Target, bacterial thioredoxin: MAVTTITAANFQQEILAAQGVVLVDFWAAWCGPCQMLSPVVDEIAEEQPQIKVGKVNVDEQRELASQFQIELIPTLVAFKDGAEVGRLVGVHPKESILALVKK

Starting nanobody: QVQLVESGGGLVQAGGSLRLSCAASGNIFKYSIMGWYRQTPGSQRELVATINAAYLDYAGNTNYVDSVKGRFTISGDNAKNTVYLQMSSLKPEDTAVYYCNLEYSSASRGEPEQYWGQGTQVTVSS

A model of the two together, with the target as the first chain:
């Protein structure tokens, strides 16, 4: 499944109105740990087609990052049927990320 | 506020070994990239080694400058919020002040935040 770029213009449709599981990666280009996490998130998108994966660039989407209270990056936020069900701050292995979305 | 306290420096003969430690205060160690830099008078601070403290259990979490590869090892201990530099086969050119660095990524800053220790002197005699 392709990874969706999330912006202020599309977050309502892509996250809040989405049915099922959405995993959102808040990141920035200057963030070394974000670059380490990004391939893991990409693998989840490819391997788990039932999980919608989105990415928010916090430099381009500062108001959106503030709305979700993102203080440190990377931060992964999991949604189910438009409601946040959990989050992970920092770099985590794939298994921990999948556990976040599976409950 | 993050504070970094280095220790373990000193005088050592060429061919010897030394272990540097850097303890970080605060709750951000496990979200940071830690590193050791060194500086001689009149020169710019040189990177020695880095470790991604968020990724201690995974390969590829370290990086070294070529001049220390095979001789120095950087490691970390999340329980103690501490990074180590094990220095072996020391040479006189390794003589420098060694500085601990912590870098972490606040979403609101637009750039990494960096903190530095006060430095610890390593002197390698012939």

The site ran from the target's W30, C31, P33 and M36 across its I70 to I73 loop to V89, V91 and P93. Binder CDR3 lay along that loop, with backbone hydrogen bonds from S105 to target I73 and from A107 to target E71. Numbering is sequential along each chain, not by an antibody scheme.

All structures and effects described here were computed, not measured. Each variant was compared with the parent, the best design up to that point.

## Variant 1: Y55M

Y55, in CDR2, packed against target M36 and V91. In the modeled complex, Y55M bound more favorably and became the parent. Methionine kept the V91 contact, and its slimmer, flexible chain may have fitted this nonpolar patch more easily than a ring.

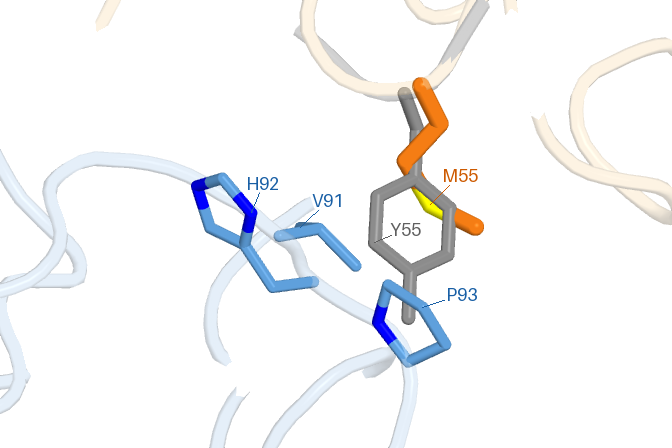
Y55M near target V91, H92 and P93, with the old binder laid onto the new pose (old side chain gray, new orange, target blue). Only one of the repeated predictions is pictured each time, with dashes for its possible hydrogen bonds; the text follows the consensus of the predictions, so the two can differ.

## Variant 2: N52D+M55Y

In CDR2, N52 grazed target V91 and M55 rested against it. The pair was predicted to make binding worse and was dropped. No reliable pose emerged. A charge beside valine could be costly, but so could the returning tyrosine.

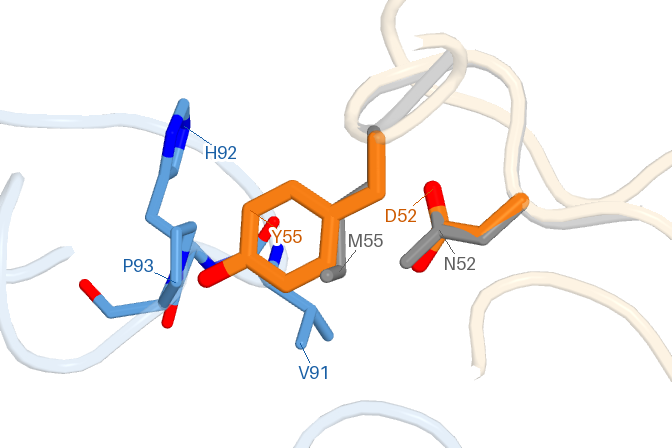
N52D+M55Y laid onto the earlier pose, near target V91, H92 and P93.

## Variant 3: S106N+G110R+P112L

In CDR3, S106 brushed target W30, E71 and L72, G110 made a backbone hydrogen bond to W30, and P112 lay against W30. These changes were expected to leave binding far less tight and were rejected. The binder could not be placed confidently. Replacing both a glycine and a proline may have reshaped the loop.

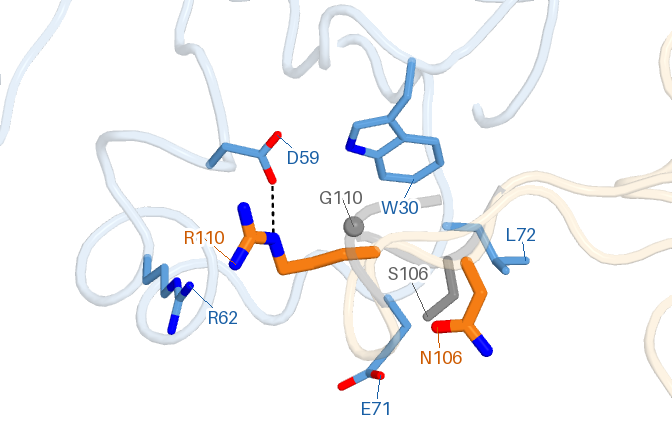
G110R and S106N with target W30, D59, R62, E71 and L72.

## Variant 4: N52F+Y58F+E103I

Binder N52 and E103 lightly touched target V91 and P33, respectively, while Y58 packed against target P93. The combination weakened predicted binding, so the parent stayed. With no dependable pose, the loss could not be traced to any one change.

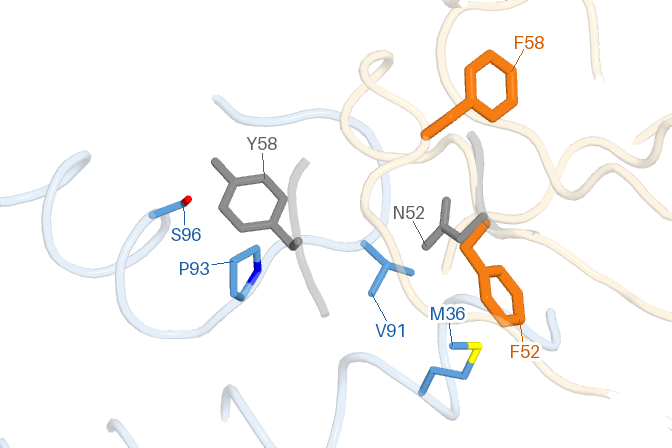
N52F and Y58F laid onto the earlier pose, near target M36, V91, P93 and S96.

## Variant 5: M55L+E111F

M55 sat against target V91, and E111, in CDR3, skimmed target W30. When the pair was modeled, the complex was destabilized, and neither change was kept. L55 reached target M36 as well as V91, and F111 still only skimmed W30. These contacts did not explain the loss.

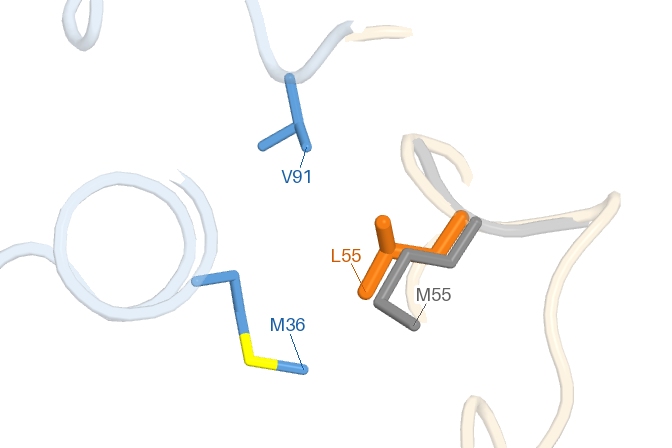
M55L near target M36 and V91, with the old binder laid onto the new pose.

## Variant 6: S106R+E111F

S106 had only light contact with target W30, E71 and L72, and E111 with W30. The modeled variant bound more favorably and became the parent. R106 packed against target L72, binder A107 gained contact with target V58, and F111 stayed peripheral. Arginine's long aliphatic stem may have covered the leucine as serine could not.

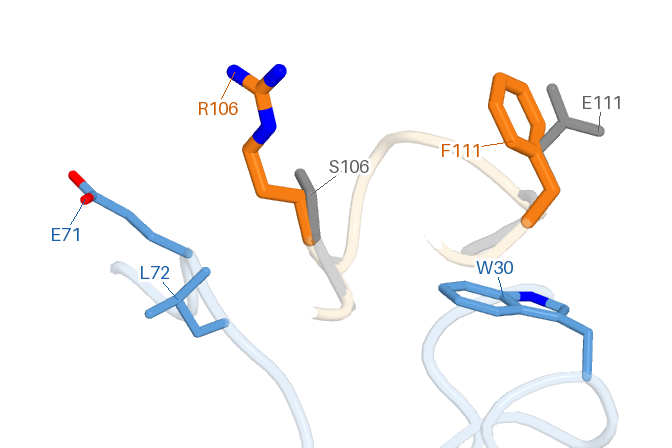
S106R+E111F with target W30, E71 and L72.

## Variant 7: A54F+P112I

A54, in CDR2, grazed target V91 and H92, while P112 rested on target W30. The prediction was for far worse binding, and the pair was discarded. The pose was too uncertain to read. Either crowding at 54 or loss of the proline's rigidity could have been responsible.

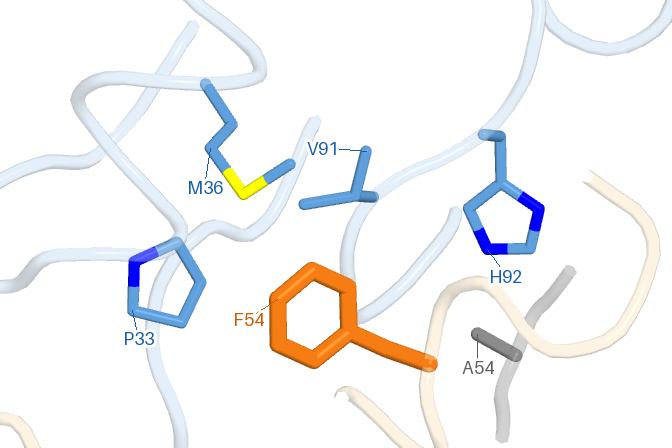
A54F near target P33, M36, V91 and H92.

## Variant 8: S108R+F111Y

In CDR3, S108 lightly touched target R62, and F111 did the same with target W30. Binding was expected to stay about as tight, so the parent was retained. R108 brushed target S66 instead, and Y111 still brushed W30, suggesting that both side chains lay at the rim of the interface.

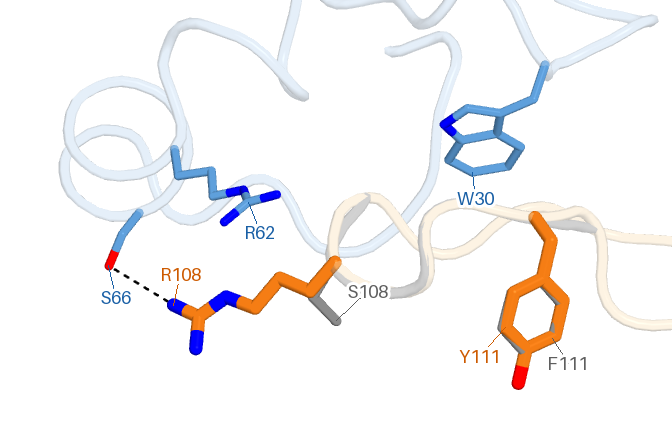
S108R+F111Y with target W30, R62 and S66.

## Variant 9: I33T+N52L+G110P

I33, in CDR1, packed against target P33. N52 grazed target M36 and V91, and G110 grazed target W30 and D59. Together the changes strengthened predicted binding, and all were carried forward. L52 packed against M36 and V91, T33 eased away from P33, and P110 lightly touched W30, D59 and R62. Leucine plausibly suited the nonpolar patch, and proline may have stiffened CDR3, but neither was tested alone.

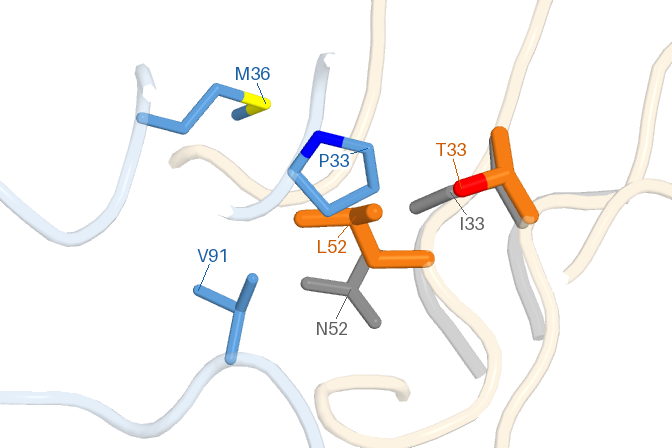
N52L and I33T with target P33, M36 and V91.

## Variant 10: M55L

In this parent, M55 lay across target V91, H92 and P93. When M55L was modeled, the complex was essentially unaffected, and methionine stayed. L55 covered V91 and H92, while binder L52 lost its packing on V91. The two aliphatic side chains seemed interchangeable at 55 here.

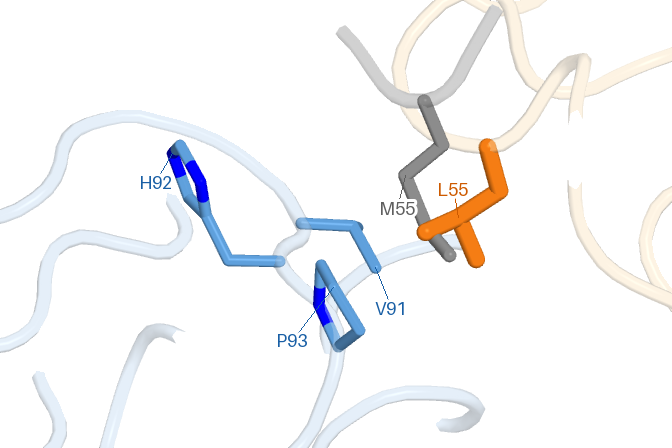
M55L with target V91, H92 and P93.

## Variant 11: Y58F

Y58, in CDR2, leaned on target P93. The modeled variant bound about as favorably as the parent and was not adopted. F58 kept the contact, which suggested that the ring against the proline mattered more than the hydroxyl.

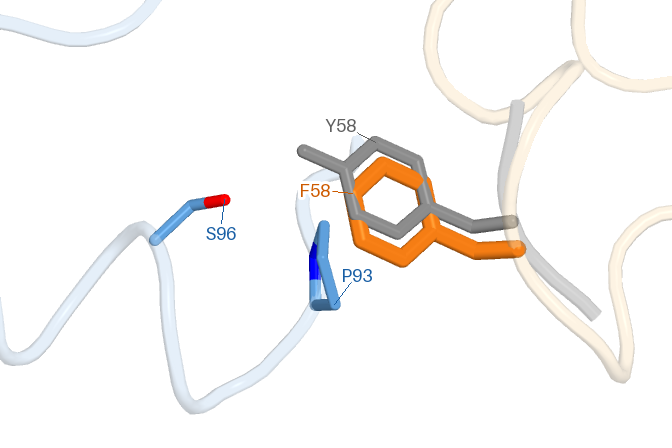
Y58F with target P93 and S96.

## Variant 12: M55L+R106S

M55 spanned target V91, H92 and P93, and R106 now only brushed target W30, E71, L72 and I73. The pair was predicted to make binding worse and was set aside. L55 packed only against V91, and S106 brushed the same residues as arginine had. Since M55L alone was neutral, losing R106 was the likely cost, though its contacts did not show why.

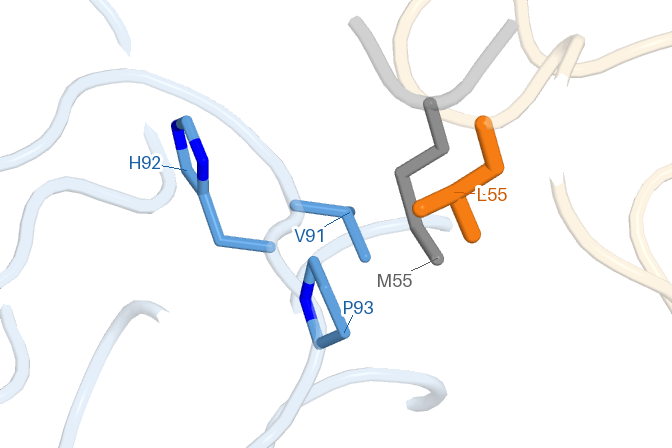
M55L beside target V91, H92 and P93.

## Variant 13: L52I+P110R+P112L

L52 packed against target M36 and V91, P110 skimmed target W30, D59 and R62, and P112 lay on W30. Binding was expected to be far less tight, and the parent stood. I52 kept only M36, R110 brought positive charge close to R62, and L112 hardly reached W30. Repulsion and lost packing may both have contributed.

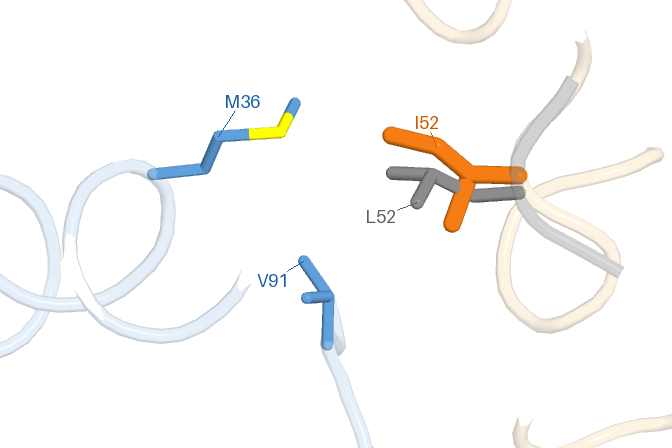
L52I with target M36 and V91.

## Variant 14: A53V+M55L

A53, in CDR2, had no consistent target contact, while M55 covered target V91, H92 and P93. The pair strengthened predicted binding and became the parent. V53 made no lasting contact either, but both L55 and binder A54 packed against V91. As M55L alone was neutral, valine probably helped indirectly, perhaps by settling the loop.

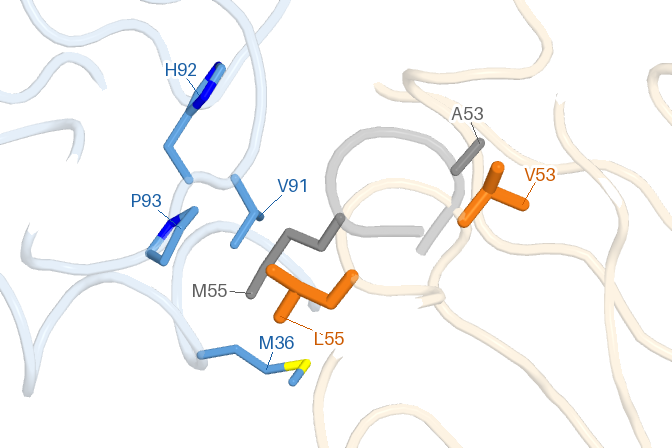
A53V+M55L with target M36, V91, H92 and P93.

## Variant 15: Y104M+S105F+A107V

In CDR3, Y104 packed against target L72, S105 against target W30, C31 and I73, and A107 against target V58 and I70. In the model, these changes greatly destabilized the complex, and they were rejected.

The backbone hydrogen bonds to target I73 and E71 survived. F105 added target P33, and V107 added packing on E71 and a backbone hydrogen bond to target R62, but M104 barely reached L72. The added contacts may not have offset the lost ring, or the larger side chains may have strained a close fit.

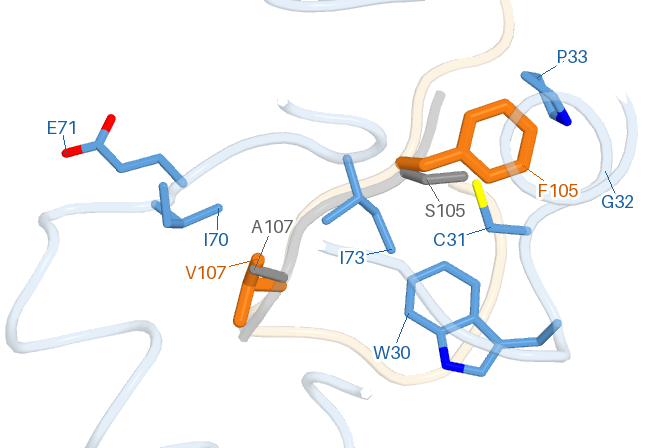
S105F and A107V with target W30, C31, G32, P33, I70, E71 and I73.

## Variant 16: Y31G+T33I

In CDR1, Y31 packed against target L72 and V89, and T33 grazed target P33. The modeled variant bound far less favorably and was discarded. I33 regained packing on P33, but G31 only brushed target P33, G90 and V91. Earlier parents had tolerated isoleucine at 33, so uncovering L72 and V89 was the likelier cause.

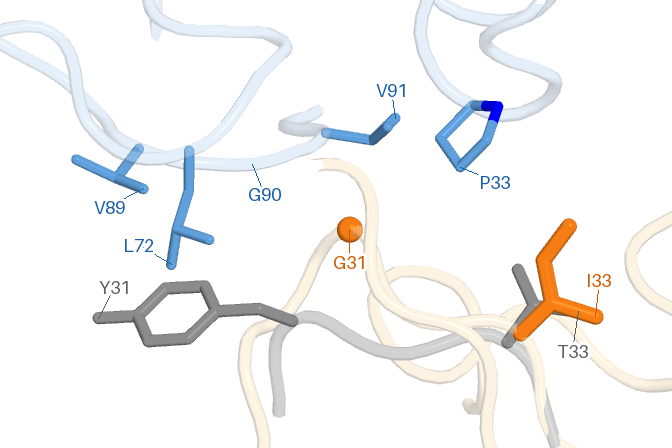
Y31G+T33I with target P33, L72, V89, G90 and V91.

## Variant 17: F111Y

F111 made only glancing contact with target W30. F111Y was predicted to make little difference to binding, and phenylalanine stayed. Tyrosine touched W30 just as lightly, its hydroxyl apparently adding nothing.

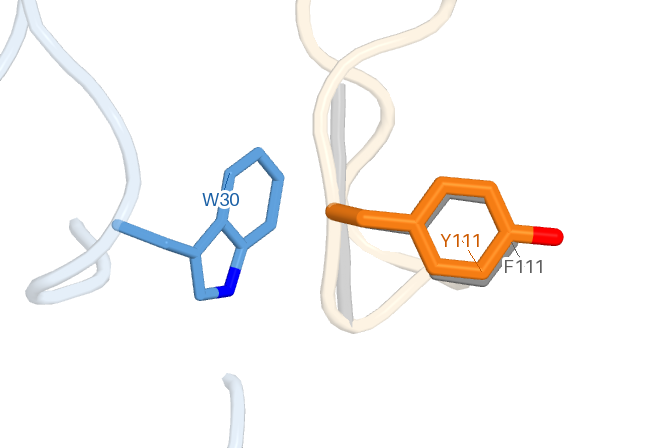
F111Y with target W30.

## Variant 18: L55Y+F111L

L55 packed against target V91, and F111 skimmed target W30. The pair was expected to leave binding far less tight and was not kept. Y55 spread over target V91, H92 and P93, binder Y58 gained a hydrogen bond to target S96, and L111 still skimmed W30. However, binder L52 lost its packing on target P33, and binder A54 its packing on V91. Tyrosine may have displaced its neighbors, although F111L could share the blame.

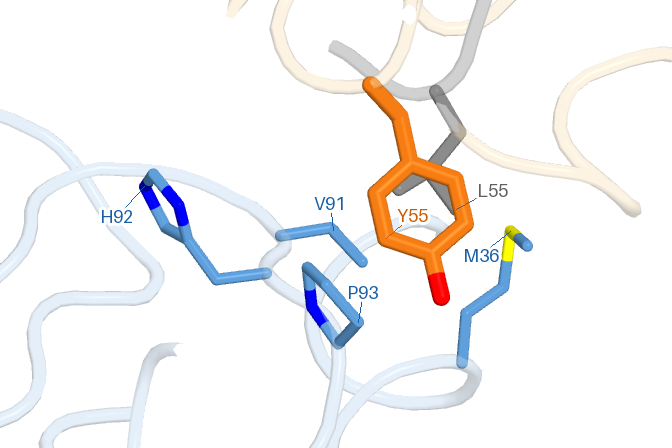
L55Y with target M36, V91, H92 and P93.

## The final design

The best design was variant 14, which carried I33T+N52L+A53V+Y55L+S106R+G110P+E111F. It was predicted to bind far better than the start, with moderate confidence in the modeled interface.

Final nanobody: QVQLVESGGGLVQAGGSLRLSCAASGNIFKYSTMGWYRQTPGSQRELVATILVALLDYAGNTNYVDSVKGRFTISGDNAKNTVYLQMSSLKPEDTAVYYCNLEYSRASRPFPEQYWGQGTQVTVSS

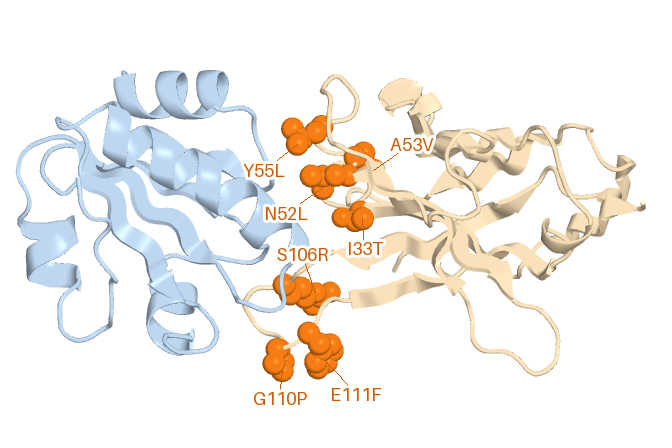
The final complex, with the target pale blue, the binder pale orange and side chains that differ from the start as orange spheres.

## What this target wants

The predictions favored a CDR3 paired by its backbone with target E71 and I73, with small side chains at binder 105 and 107. Nonpolar cover surrounded that pairing: binder I28, Y31 and Y104 on target L72, Y31 also on V89, and P112 on W30. Arginine was preferred to serine at binder 106, and either phenylalanine or tyrosine served at 111.

Over target P33, M36 and V91, the models favored an aliphatic CDR2, with leucine at 52 and methionine or leucine at 55, supported by valine at 53. An aromatic ring at binder 58 covered target P93, with or without a hydroxyl.

The predictions argued against tyrosine at binder 55. They also disfavored bulk at 54, 105 and 107, removing the rings at 31 and 104, arginine at 110 near target R62, and replacing P112, though each of these was tested only alongside other changes.